Biochemist: Let's start with what is on the table. The target is a sigma factor-like helix-turn-helix DNA-binding protein from Staphylococcus gallinarum, and the chain may be just one domain of it.
Target sequence: MQSEDCDFEIVTVDDTIYFNELDTLISSIANDKEYLIFWLISEGRTYEDVGKIFNLSGERIRQIFDGLLEKLP
The binder is a nanobody of 123 residues, numbered here straight along the chain rather than by an antibody scheme.
Starting nanobody: QVQLVESGGGLVQAGGSLRLSCAASGSILIIFRMGWYRQAPGKERELVAAIRLGGSTNYADSVKGRFTISRDNAKNTVYLQMNSLKPEDTAVYYCNFNALVDYSGRYYLEHYWGKGTPVTVSS

Computed backbone of the complex, before any changes:
């Protein structure tokens, strides 16, 4: 989960290191569209709303997000 | 339309510091990568530093430990703090933004470049 820093920020040194490492991994395996999808979903947007941005179904967005998660160690 | 405005360059003695800034104006939905590149006379443009939406950074080996990239998302601004400057850091520095933008209800991934700000480091 992103300590998404949205409603209230729970960010520590350890969390910052984790998100930086995760971001590096995602950027190495994803193209620009997949990278954006990953972080938009991680920020709490719905699959359907992100699908509207990229002209894809919410189910396709979920498949892309889940596929990226499976590639993480 | 999007415009990038760079500032902070100039002349400085070796060992000194400069802070570059680059702000985007115009309608951008999300900037997912911000970076600095440099080009010295007779050389190819090279990446200096980049920062991504998720917070990760990437630095050229020649600047690690001396330069720090940071961003202010509320201002759509990227910064490059340059410390312990050396004559070999002399170059024109360009900022670059990769962004998601809305053109008439359709979304596009676009790359924007600044016009460049010269940095000269004298010995």
């Amino acid at each position: 989960m992103q300590s998404e820093d949205c409603d209230f920020e729970i960010v520590t040194v350890d969390d910052t290191i984790y998100f930086n490492e995760l971001d590096t991994l995602i950027s190495s395996i994803a193209n620009d569209k997949e990278y954006l999808i990953f972080w938009l979903i991680s920020e709490g947007r719905t699959y359907e709303d992100v699908g509207k941005i990229f002209n894809l179904s919410g189910e396709r967005i979920r498949q892309i997000f889940d596929g990226l998660l499976e590639k993480l160690p | 339309q999007v415009q990038l405005v760079e500032s902070g360059g100039g002349l400085v003695q070796a060992g000194g510091s400069l802070r570059l800034s680059c702000a985007a104006s115009g309608s951008i939905l999300i900037i997912f990568r911000m970076g600095w590149y440099r080009q010295a006379p007779g050389k190819e443009r090279e990446l200096v530093a980049a920062i991504r939406l998720g917070g990760s950074t990437n630095y050229a080996d020649s600047v690690k430990g001396r330069f720090t990239i940071s961003r202010d998302n509320a201002k759509n601004t990227v910064y490059l703090q340059m410390n312990s400057l050396k004559p070999e850091d002399t170059a024109v520095y360009y900022c670059n933004f990769n962004a998601l933008v809305d053109y008439s209800g359709r979304y596009y991934l676009e790359h924007y470049w600044g016009k460049g700000t010269p940095v000269t480091v004298s010995s």
How does it sit on the target?

Structural biologist: Everything here, the structures as well as every gain, loss or tie, is a computed estimate and not a measurement. In the model, the nanobody lies on a mostly helical face. From CDR1, Ile30 rests on the target's Leu36 and Leu40, and Phe32 on Asp32, Tyr35 and Leu36. In CDR2, Arg52 touches Ser27 and Tyr35, and Leu53 packs against Tyr35 and Trp39 while its backbone hydrogen-bonds to Tyr35. The backbones of Gly54, Gly55 and Ser56 hydrogen-bond to Asp23, and Gly54's also reaches Tyr35. From CDR3, Leu100 and Tyr107 meet Ile53, and Leu109 lies against Asp32 and Lys33.

Biochemist: Take G54Y, in the middle of CDR2. Is it fair to say this design outperforms the baseline in binding the target?

Structural biologist: Yes, it is predicted to outperform it, and it becomes the baseline. Gly54 offered only backbone hydrogen bonds, to Asp23 and Tyr35. Tyr54 keeps the one to Asp23, packs on Phe19, Asp23 and Trp39, and hydrogen-bonds to Glu43. The likely reason is that an aromatic side chain with a polar end suits a patch holding both aromatic and acidic residues. Nearby, Arg52 now forms a salt bridge with the target's Asp32.

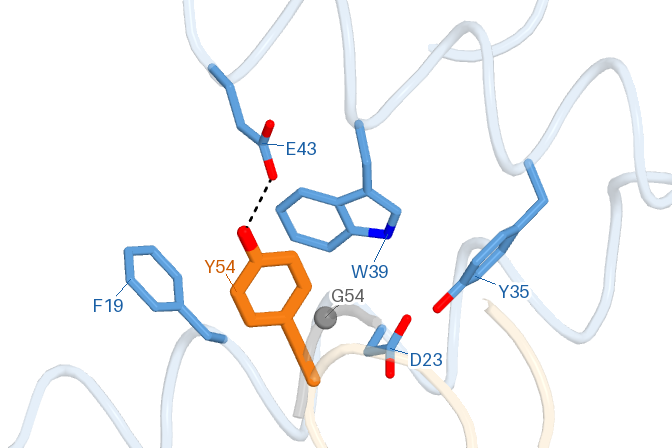
G54Y in close-up, with the old side chain in gray, the new one in orange and the target's Phe19, Asp23, Tyr35, Trp39 and Glu43 in blue. Dashes in these pictures mark polar contacts in a single prediction; the description keeps to bonds found in a majority of the models.

Biochemist: Next door in CDR2 is G55V. Is this a worse binder after the swap than the baseline is?

Structural biologist: Yes, much worse by prediction, so the baseline stays. Gly55 makes backbone hydrogen bonds to the target's Asn20 and Asp23. Val55 keeps only the one to Asp23, though its side chain now packs on both residues. Phe32 also loses its contact with Tyr35. A greasy side chain is probably a poor match for the polar pair of Asn20 and Asp23.

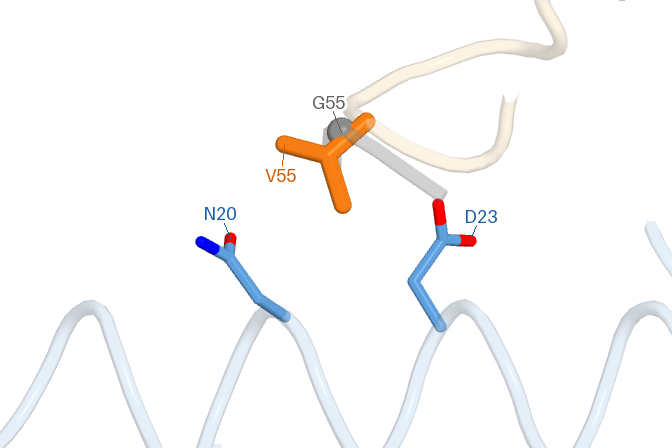
G55V in close-up, with the target's Asn20 and Asp23.

Biochemist: Now L53F, also in CDR2. If you tried it in the binder, what outcome for binding would you anticipate?

Structural biologist: A large decline is predicted, and the baseline is unchanged. Leu53 packs on Tyr35 and holds it with a backbone hydrogen bond. With Phe53 the model finds no placement it trusts, so there are no new contacts to read. Phenylalanine is greasy too, so lost greasiness is not the explanation; its larger, flat ring may simply not fit where leucine did.

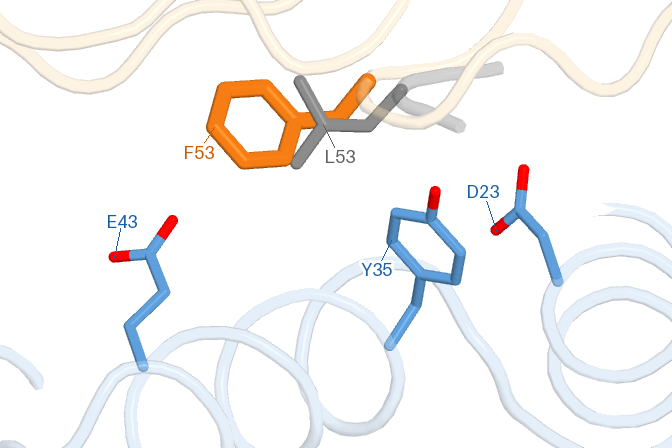
L53F in close-up, with the target's Asp23, Tyr35 and Glu43.

Biochemist: Here is a triple, G55S/S56T/H111L, with two swaps in CDR2 and one in CDR3. Sort it into one of three bins: stronger binder, weaker binder, or no change.

Structural biologist: Weaker binder, by a wide predicted margin; the baseline holds. Gly55 gives backbone hydrogen bonds to Asn20 and Asp23. Ser56 adds a backbone hydrogen bond to Asp23, a hydrogen bond to Thr24 and packing on both. His111 is only at the fringe, near Asp32. The new pose is too uncertain to show what replaces these contacts, and the three swaps can't be told apart. Crowding from the slightly larger CDR2 side chains is possible, but no more than that.

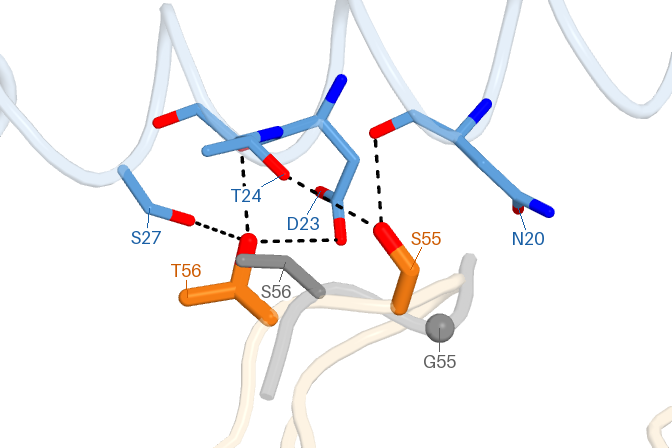
G55S and S56T in close-up, with the target's Asn20, Asp23, Thr24 and Ser27.

Biochemist: Y54A/G55L changes two neighbours in CDR2. Would it be accurate to say that this design outperforms the baseline?

Structural biologist: No, it is predicted to fall far short, and the baseline stays. Tyr54 touches Phe19, Asp23 and Trp39 and hydrogen-bonds to Glu43, while Gly55's backbone holds Asn20 and Asp23. Alanine is too small to replace what tyrosine does, which probably contributes. Leu55 also puts a greasy group beside polar residues, so the blame can't be divided, and the model offers no dependable pose to help.

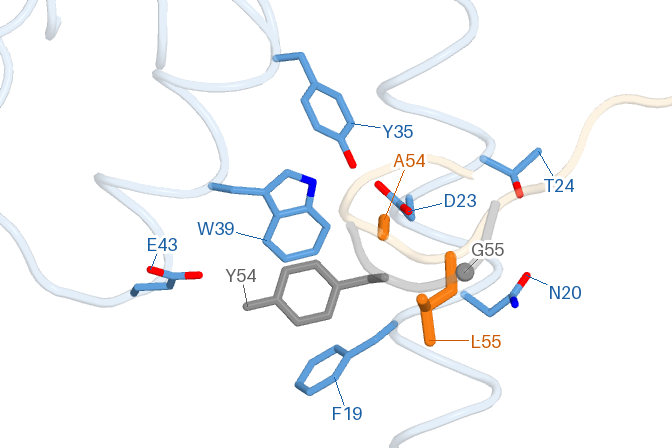
Y54A and G55L, with the variant laid onto the earlier design's pose, near the target's Phe19, Asn20, Asp23, Thr24, Tyr35, Trp39 and Glu43.

Biochemist: Y54N/L100V pairs a CDR2 swap with one in CDR3. Does it bind worse than the baseline?

Structural biologist: Yes, far worse in the predictions, so nothing is carried forward. Asparagine is polar but has no aromatic ring, so it probably can't cover Phe19 and Trp39 as Tyr54 does. In CDR3, Leu100 packs on the target's Ile53, and valine is a smaller greasy stand-in. Neither swap is tested alone, and the predicted pose is too unsure to compare contacts.

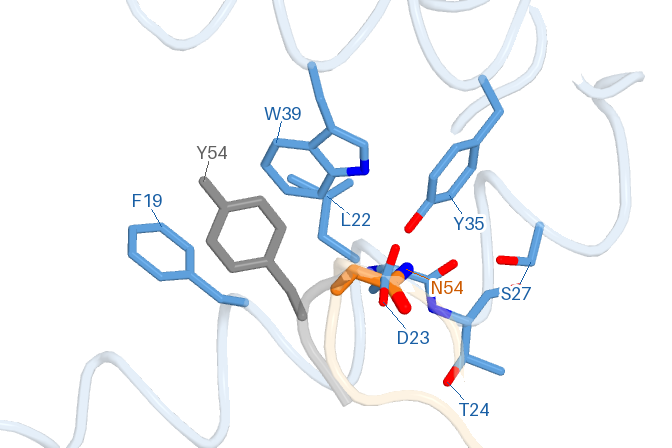
Y54N, with the variant laid onto the earlier design's pose, near the target's Phe19, Leu22, Asp23, Thr24, Ser27, Tyr35 and Trp39.

Biochemist: R52K/S56A touches both ends of the CDR2 contact stretch. What would you anticipate for binding?

Structural biologist: An improvement is predicted, and this design becomes the baseline. On paper it gives things up. Arg52 had a salt bridge with Asp32 and packed on Tyr35; Lys52 packs on Ser27 and Tyr35 without the salt bridge. Ala56 loses serine's hydrogen bond to Thr24 but keeps the backbone hydrogen bond to Asp23 and the packing on Asp23 and Thr24. The contacts therefore don't explain the gain, nor do they say which swap matters.

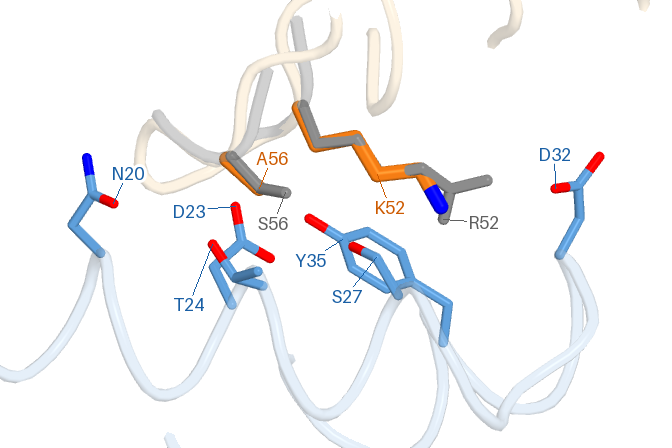
R52K and S56A in close-up, with the target's Asn20, Asp23, Thr24, Ser27, Asp32 and Tyr35.

Biochemist: Another triple, L29S/I30Y/G55N, changes two CDR1 residues and one in CDR2. Which bin: stronger, weaker, or no change?

Structural biologist: Stronger binder, as predicted, and it is the new baseline. Tyr30 still packs on Leu36 and Leu40, as Ile30 did, and adds a hydrogen bond to Glu43. Asn55 keeps both of glycine's backbone hydrogen bonds, to Asn20 and Asp23, and Tyr54's backbone now reaches Asn20 too. Residue 29 has no steady contact before or after. Tyr30's extra polar contact is a plausible source of the gain, but the three swaps arrive together.

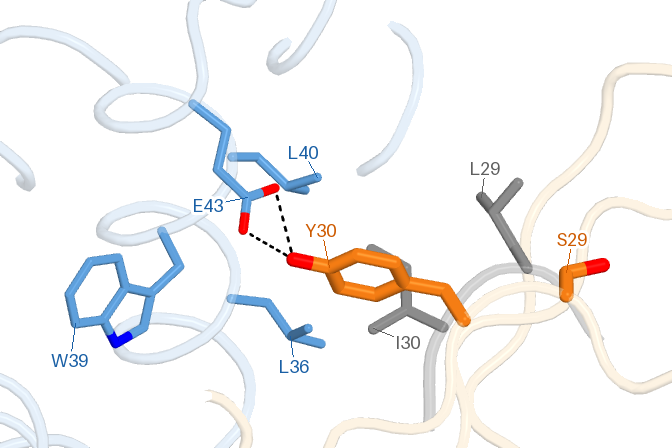
L29S and I30Y in close-up, with the target's Leu36, Trp39, Leu40 and Glu43.

Biochemist: N55L/L100N/Y107W has one swap in CDR2 and two in CDR3. Does this design beat the baseline?

Structural biologist: It does not; the prediction is a steep loss, and the baseline stays. Asn55 holds Asn20 and Asp23 through its backbone, Leu100 packs on Ile53 and Phe54, and Tyr107 packs on Ile53. L100N puts a polar group against two greasy target residues, and N55L does the reverse beside polar ones. Either mismatch could hurt, but the model gives no reliable pose and the swaps aren't separated.

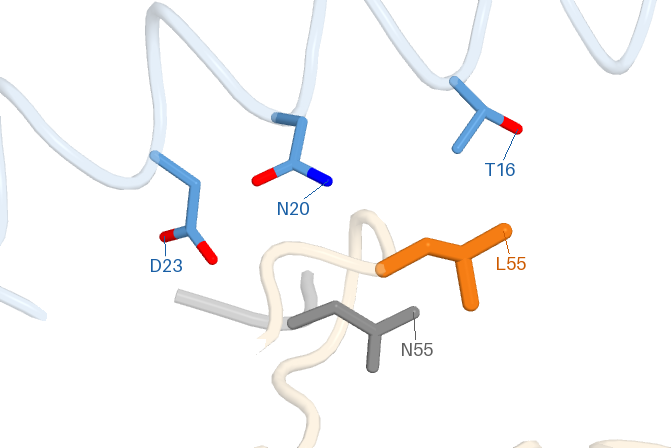
N55L in close-up, with the target's Thr16, Asn20 and Asp23.

Biochemist: Back to CDR2 for L53R alone. Is it a worse binder than the baseline?

Structural biologist: Yes, much worse by prediction, and the baseline is kept. This time the contacts can be read. Arg53 still packs on Tyr35 and Trp39 and adds Phe19, but the backbone hydrogen bond to Tyr35 is gone. Around it, Tyr30 leaves Leu36 and hydrogen-bonds to the target's Arg45, and Lys52 loses Tyr35. A long, charged side chain is probably a poor substitute for a compact, greasy one among these aromatic residues.

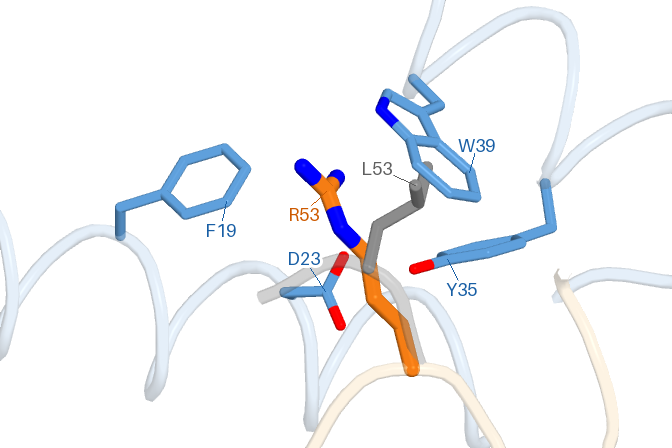
L53R in close-up, with the target's Phe19, Asp23, Tyr35 and Trp39.

Biochemist: L53I/Y54G/Y107F makes two swaps in CDR2 and one in CDR3. What outcome would you expect?

Structural biologist: A large decline is expected, so the baseline stands. Y54G strips away the side chain that packs on Phe19, Asp23 and Trp39 and hydrogen-bonds to Glu43, a likely cost. L53I keeps a greasy residue of the same size but a different shape, and Y107F removes only tyrosine's hydroxyl near Ile53. How much each contributes is unknown, as the model doesn't commit to a pose.

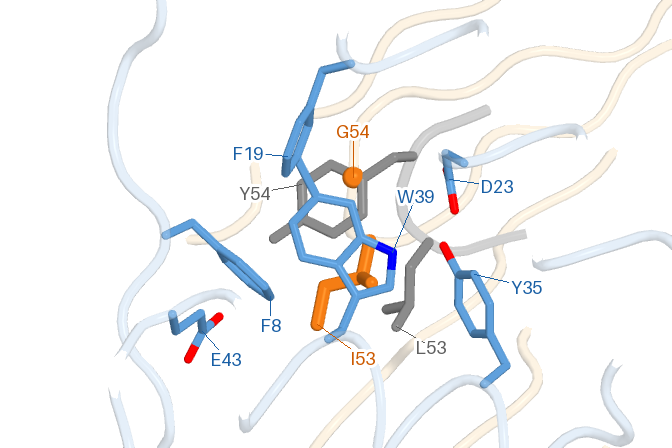
L53I and Y54G in close-up, with the target's Phe8, Phe19, Asp23, Tyr35, Trp39 and Glu43.

Biochemist: R106S/Y107D sits wholly in CDR3. Stronger binder, weaker binder, or no change?

Structural biologist: No change to speak of, according to the predictions, and the baseline is retained. Residue 106 has no steady contact either way. Tyr107 packs on Ile53; Asp107 still does, and its negative charge forms a salt bridge with the target's Arg45. Meanwhile Phe32 loses its contacts with Asp32 and Tyr35. Those gains and losses may roughly cancel.

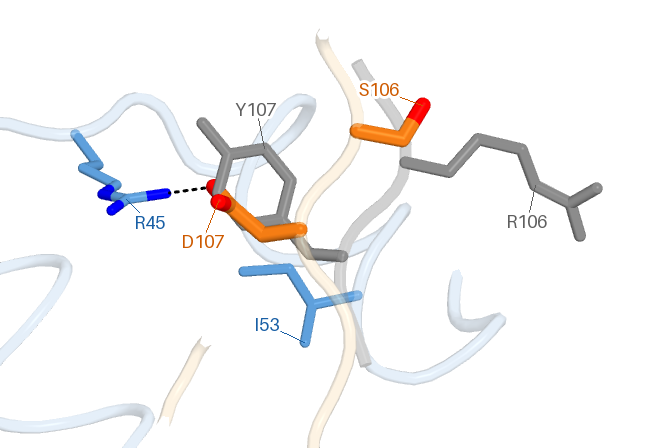
R106S and Y107D, with the old binder laid onto the new pose, near the target's Arg45 and Ile53.

Biochemist: F32L/N55R/A56I combines a CDR1 swap with two in CDR2. Is this one ahead of the baseline?

Structural biologist: No, it is predicted to land far behind, and the baseline stays. Phe32 packs on Asp32, Tyr35 and Leu36, Asn55's backbone holds Asn20 and Asp23, and Ala56 sits close against Asp23 and Thr24. Arginine and isoleucine are both much larger than the residues they replace, so crowding in CDR2 is a reasonable suspicion. With no trustworthy pose and three swaps at once, it stays a suspicion.

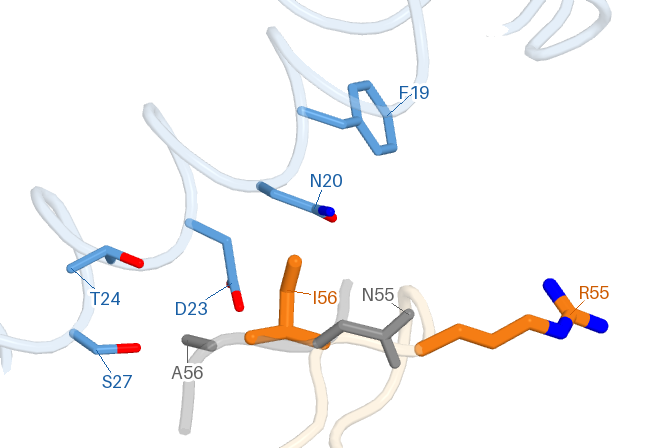
N55R and A56I in close-up, with the target's Phe19, Asn20, Asp23, Thr24 and Ser27.

Biochemist: L109V is a single swap late in CDR3. Does it bind worse than the baseline?

Structural biologist: No, it is predicted to bind about the same, so the baseline isn't replaced. Leu109 only grazes the target's Leu36 in the current pose, and so does Val109. Trimming a greasy side chain slightly at the margin of the interface probably changes little.

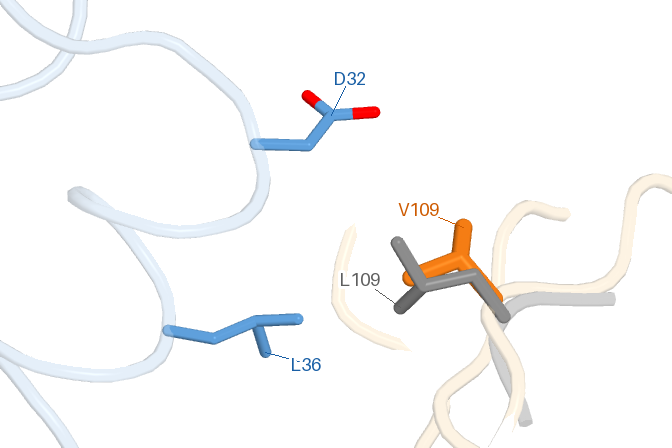
L109V in close-up, with the target's Asp32 and Leu36.

Biochemist: L53V/Y107K joins CDR2 and CDR3 again. What would you anticipate?

Structural biologist: A decline, and a large one in the predictions; the baseline stays. Leu53 packs on Tyr35 and Trp39 and adds its backbone hydrogen bond to Tyr35, and valine is shorter, so it may fill that spot less well. Y107K places a positive charge in the region of the target's Arg45, which could also hurt. The two effects can't be separated, and the pose is not clear enough to help.

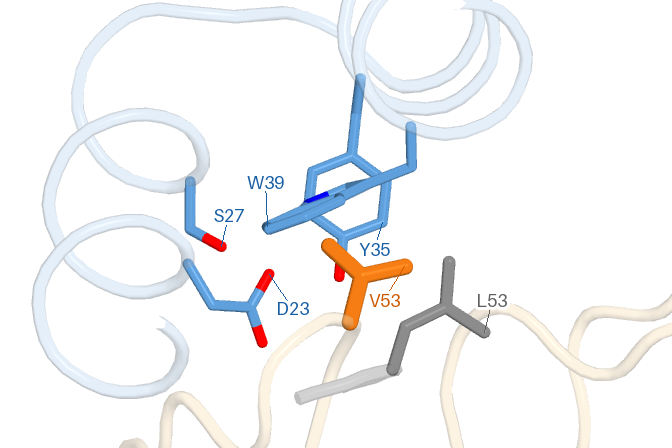
L53V, with the variant laid onto the earlier design's pose, near the target's Asp23, Ser27, Tyr35 and Trp39.

Biochemist: F32L now comes by itself, in CDR1. Which bin?

Structural biologist: Weaker binder, by a plain predicted margin though not one of the largest, and the baseline holds. Leu32 touches the same three target residues as Phe32: Asp32, Tyr35 and Leu36. The binder's Asn98 even gains a hydrogen bond to Asp32, and Leu109 packs there too. The contact list alone doesn't show a loss; the likely difference is the missing aromatic ring, which offers more surface against Tyr35 and Leu36.

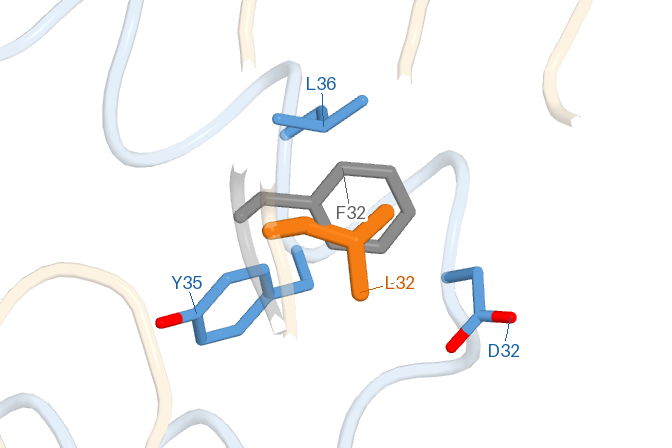
F32L in close-up, with the target's Asp32, Tyr35 and Leu36.

Biochemist: And Y54L/L100D, one swap in CDR2 and one in CDR3. Is it right to say this design outperforms the baseline?

Structural biologist: No, it is predicted to do far worse, and the baseline is unchanged. Leu54 is greasy but can't hydrogen-bond to Glu43 through its side chain as Tyr54 does. L100D sets a charge against the greasy pair Ile53 and Phe54. Both are plausible costs, but they come together, and the model has no firm pose for the result.

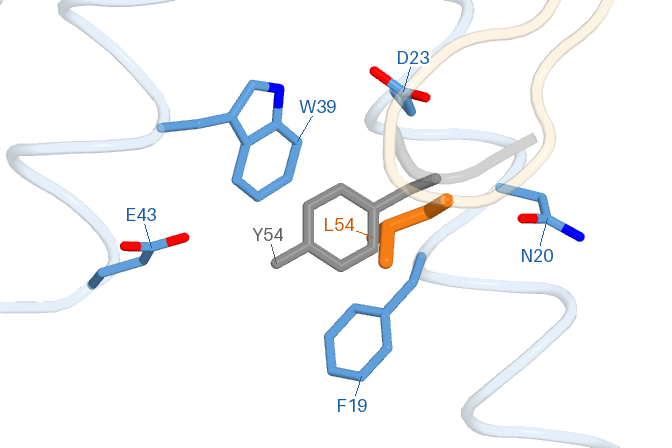
Y54L in close-up, with the target's Phe19, Asn20, Asp23, Trp39 and Glu43.

Biochemist: So which design stands at the end?

Structural biologist: The one that arrived with L29S/I30Y/G55N, which also carries G54Y and R52K/S56A. It is predicted to bind far better than the starting nanobody, with a confidently modelled interface.
Final nanobody: QVQLVESGGGLVQAGGSLRLSCAASGSISYIFRMGWYRQAPGKERELVAAIKLYNATNYADSVKGRFTISRDNAKNTVYLQMNSLKPEDTAVYYCNFNALVDYSGRYYLEHYWGKGTPVTVSS

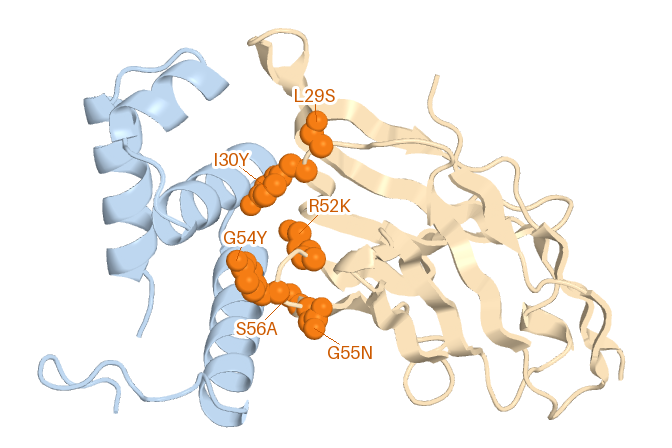
The whole final complex, with the target in pale blue, the binder in pale orange and the side chains that differ from the start as orange spheres.

Biochemist: What does this target want from a binder, then?

Structural biologist: The predictions favor a CDR2 that carries most of the interface. Position 53 wants leucine, against Tyr35 and Trp39: phenylalanine and arginine each fail alone, and isoleucine and valine fail in company. Position 54 wants tyrosine, aromatic for Phe19 and Trp39 and polar for Glu43. Its arrival from glycine is a clean gain, while alanine, asparagine, glycine and leucine all come with large losses, though always alongside other swaps.

At 55, beside Asn20 and Asp23, glycine or asparagine works and valine clearly doesn't; leucine, serine and arginine appear only in failed combinations. At 56, small alanine is favored as part of a pair, and threonine and isoleucine sit in losing groups. Lysine at 52 shares alanine's gain, for reasons the contacts leave open.

In CDR1, keep phenylalanine at 32, since leucine alone is weaker. Tyrosine at 30 looks useful for Leu36, Leu40 and Glu43, with its credit shared. In CDR3, a greasy leucine at 100 suits Ile53 and Phe54, though its replacements were never tested alone. Position 107 is less settled: aspartate, paired with R106S, holds level, while tryptophan, phenylalanine and lysine appear only in losing sets. Position 109 tolerates valine.

Above all, avoid disturbing leucine 53, putting greasy bulk at 55, or giving up the aromatic rings at 32 and 54.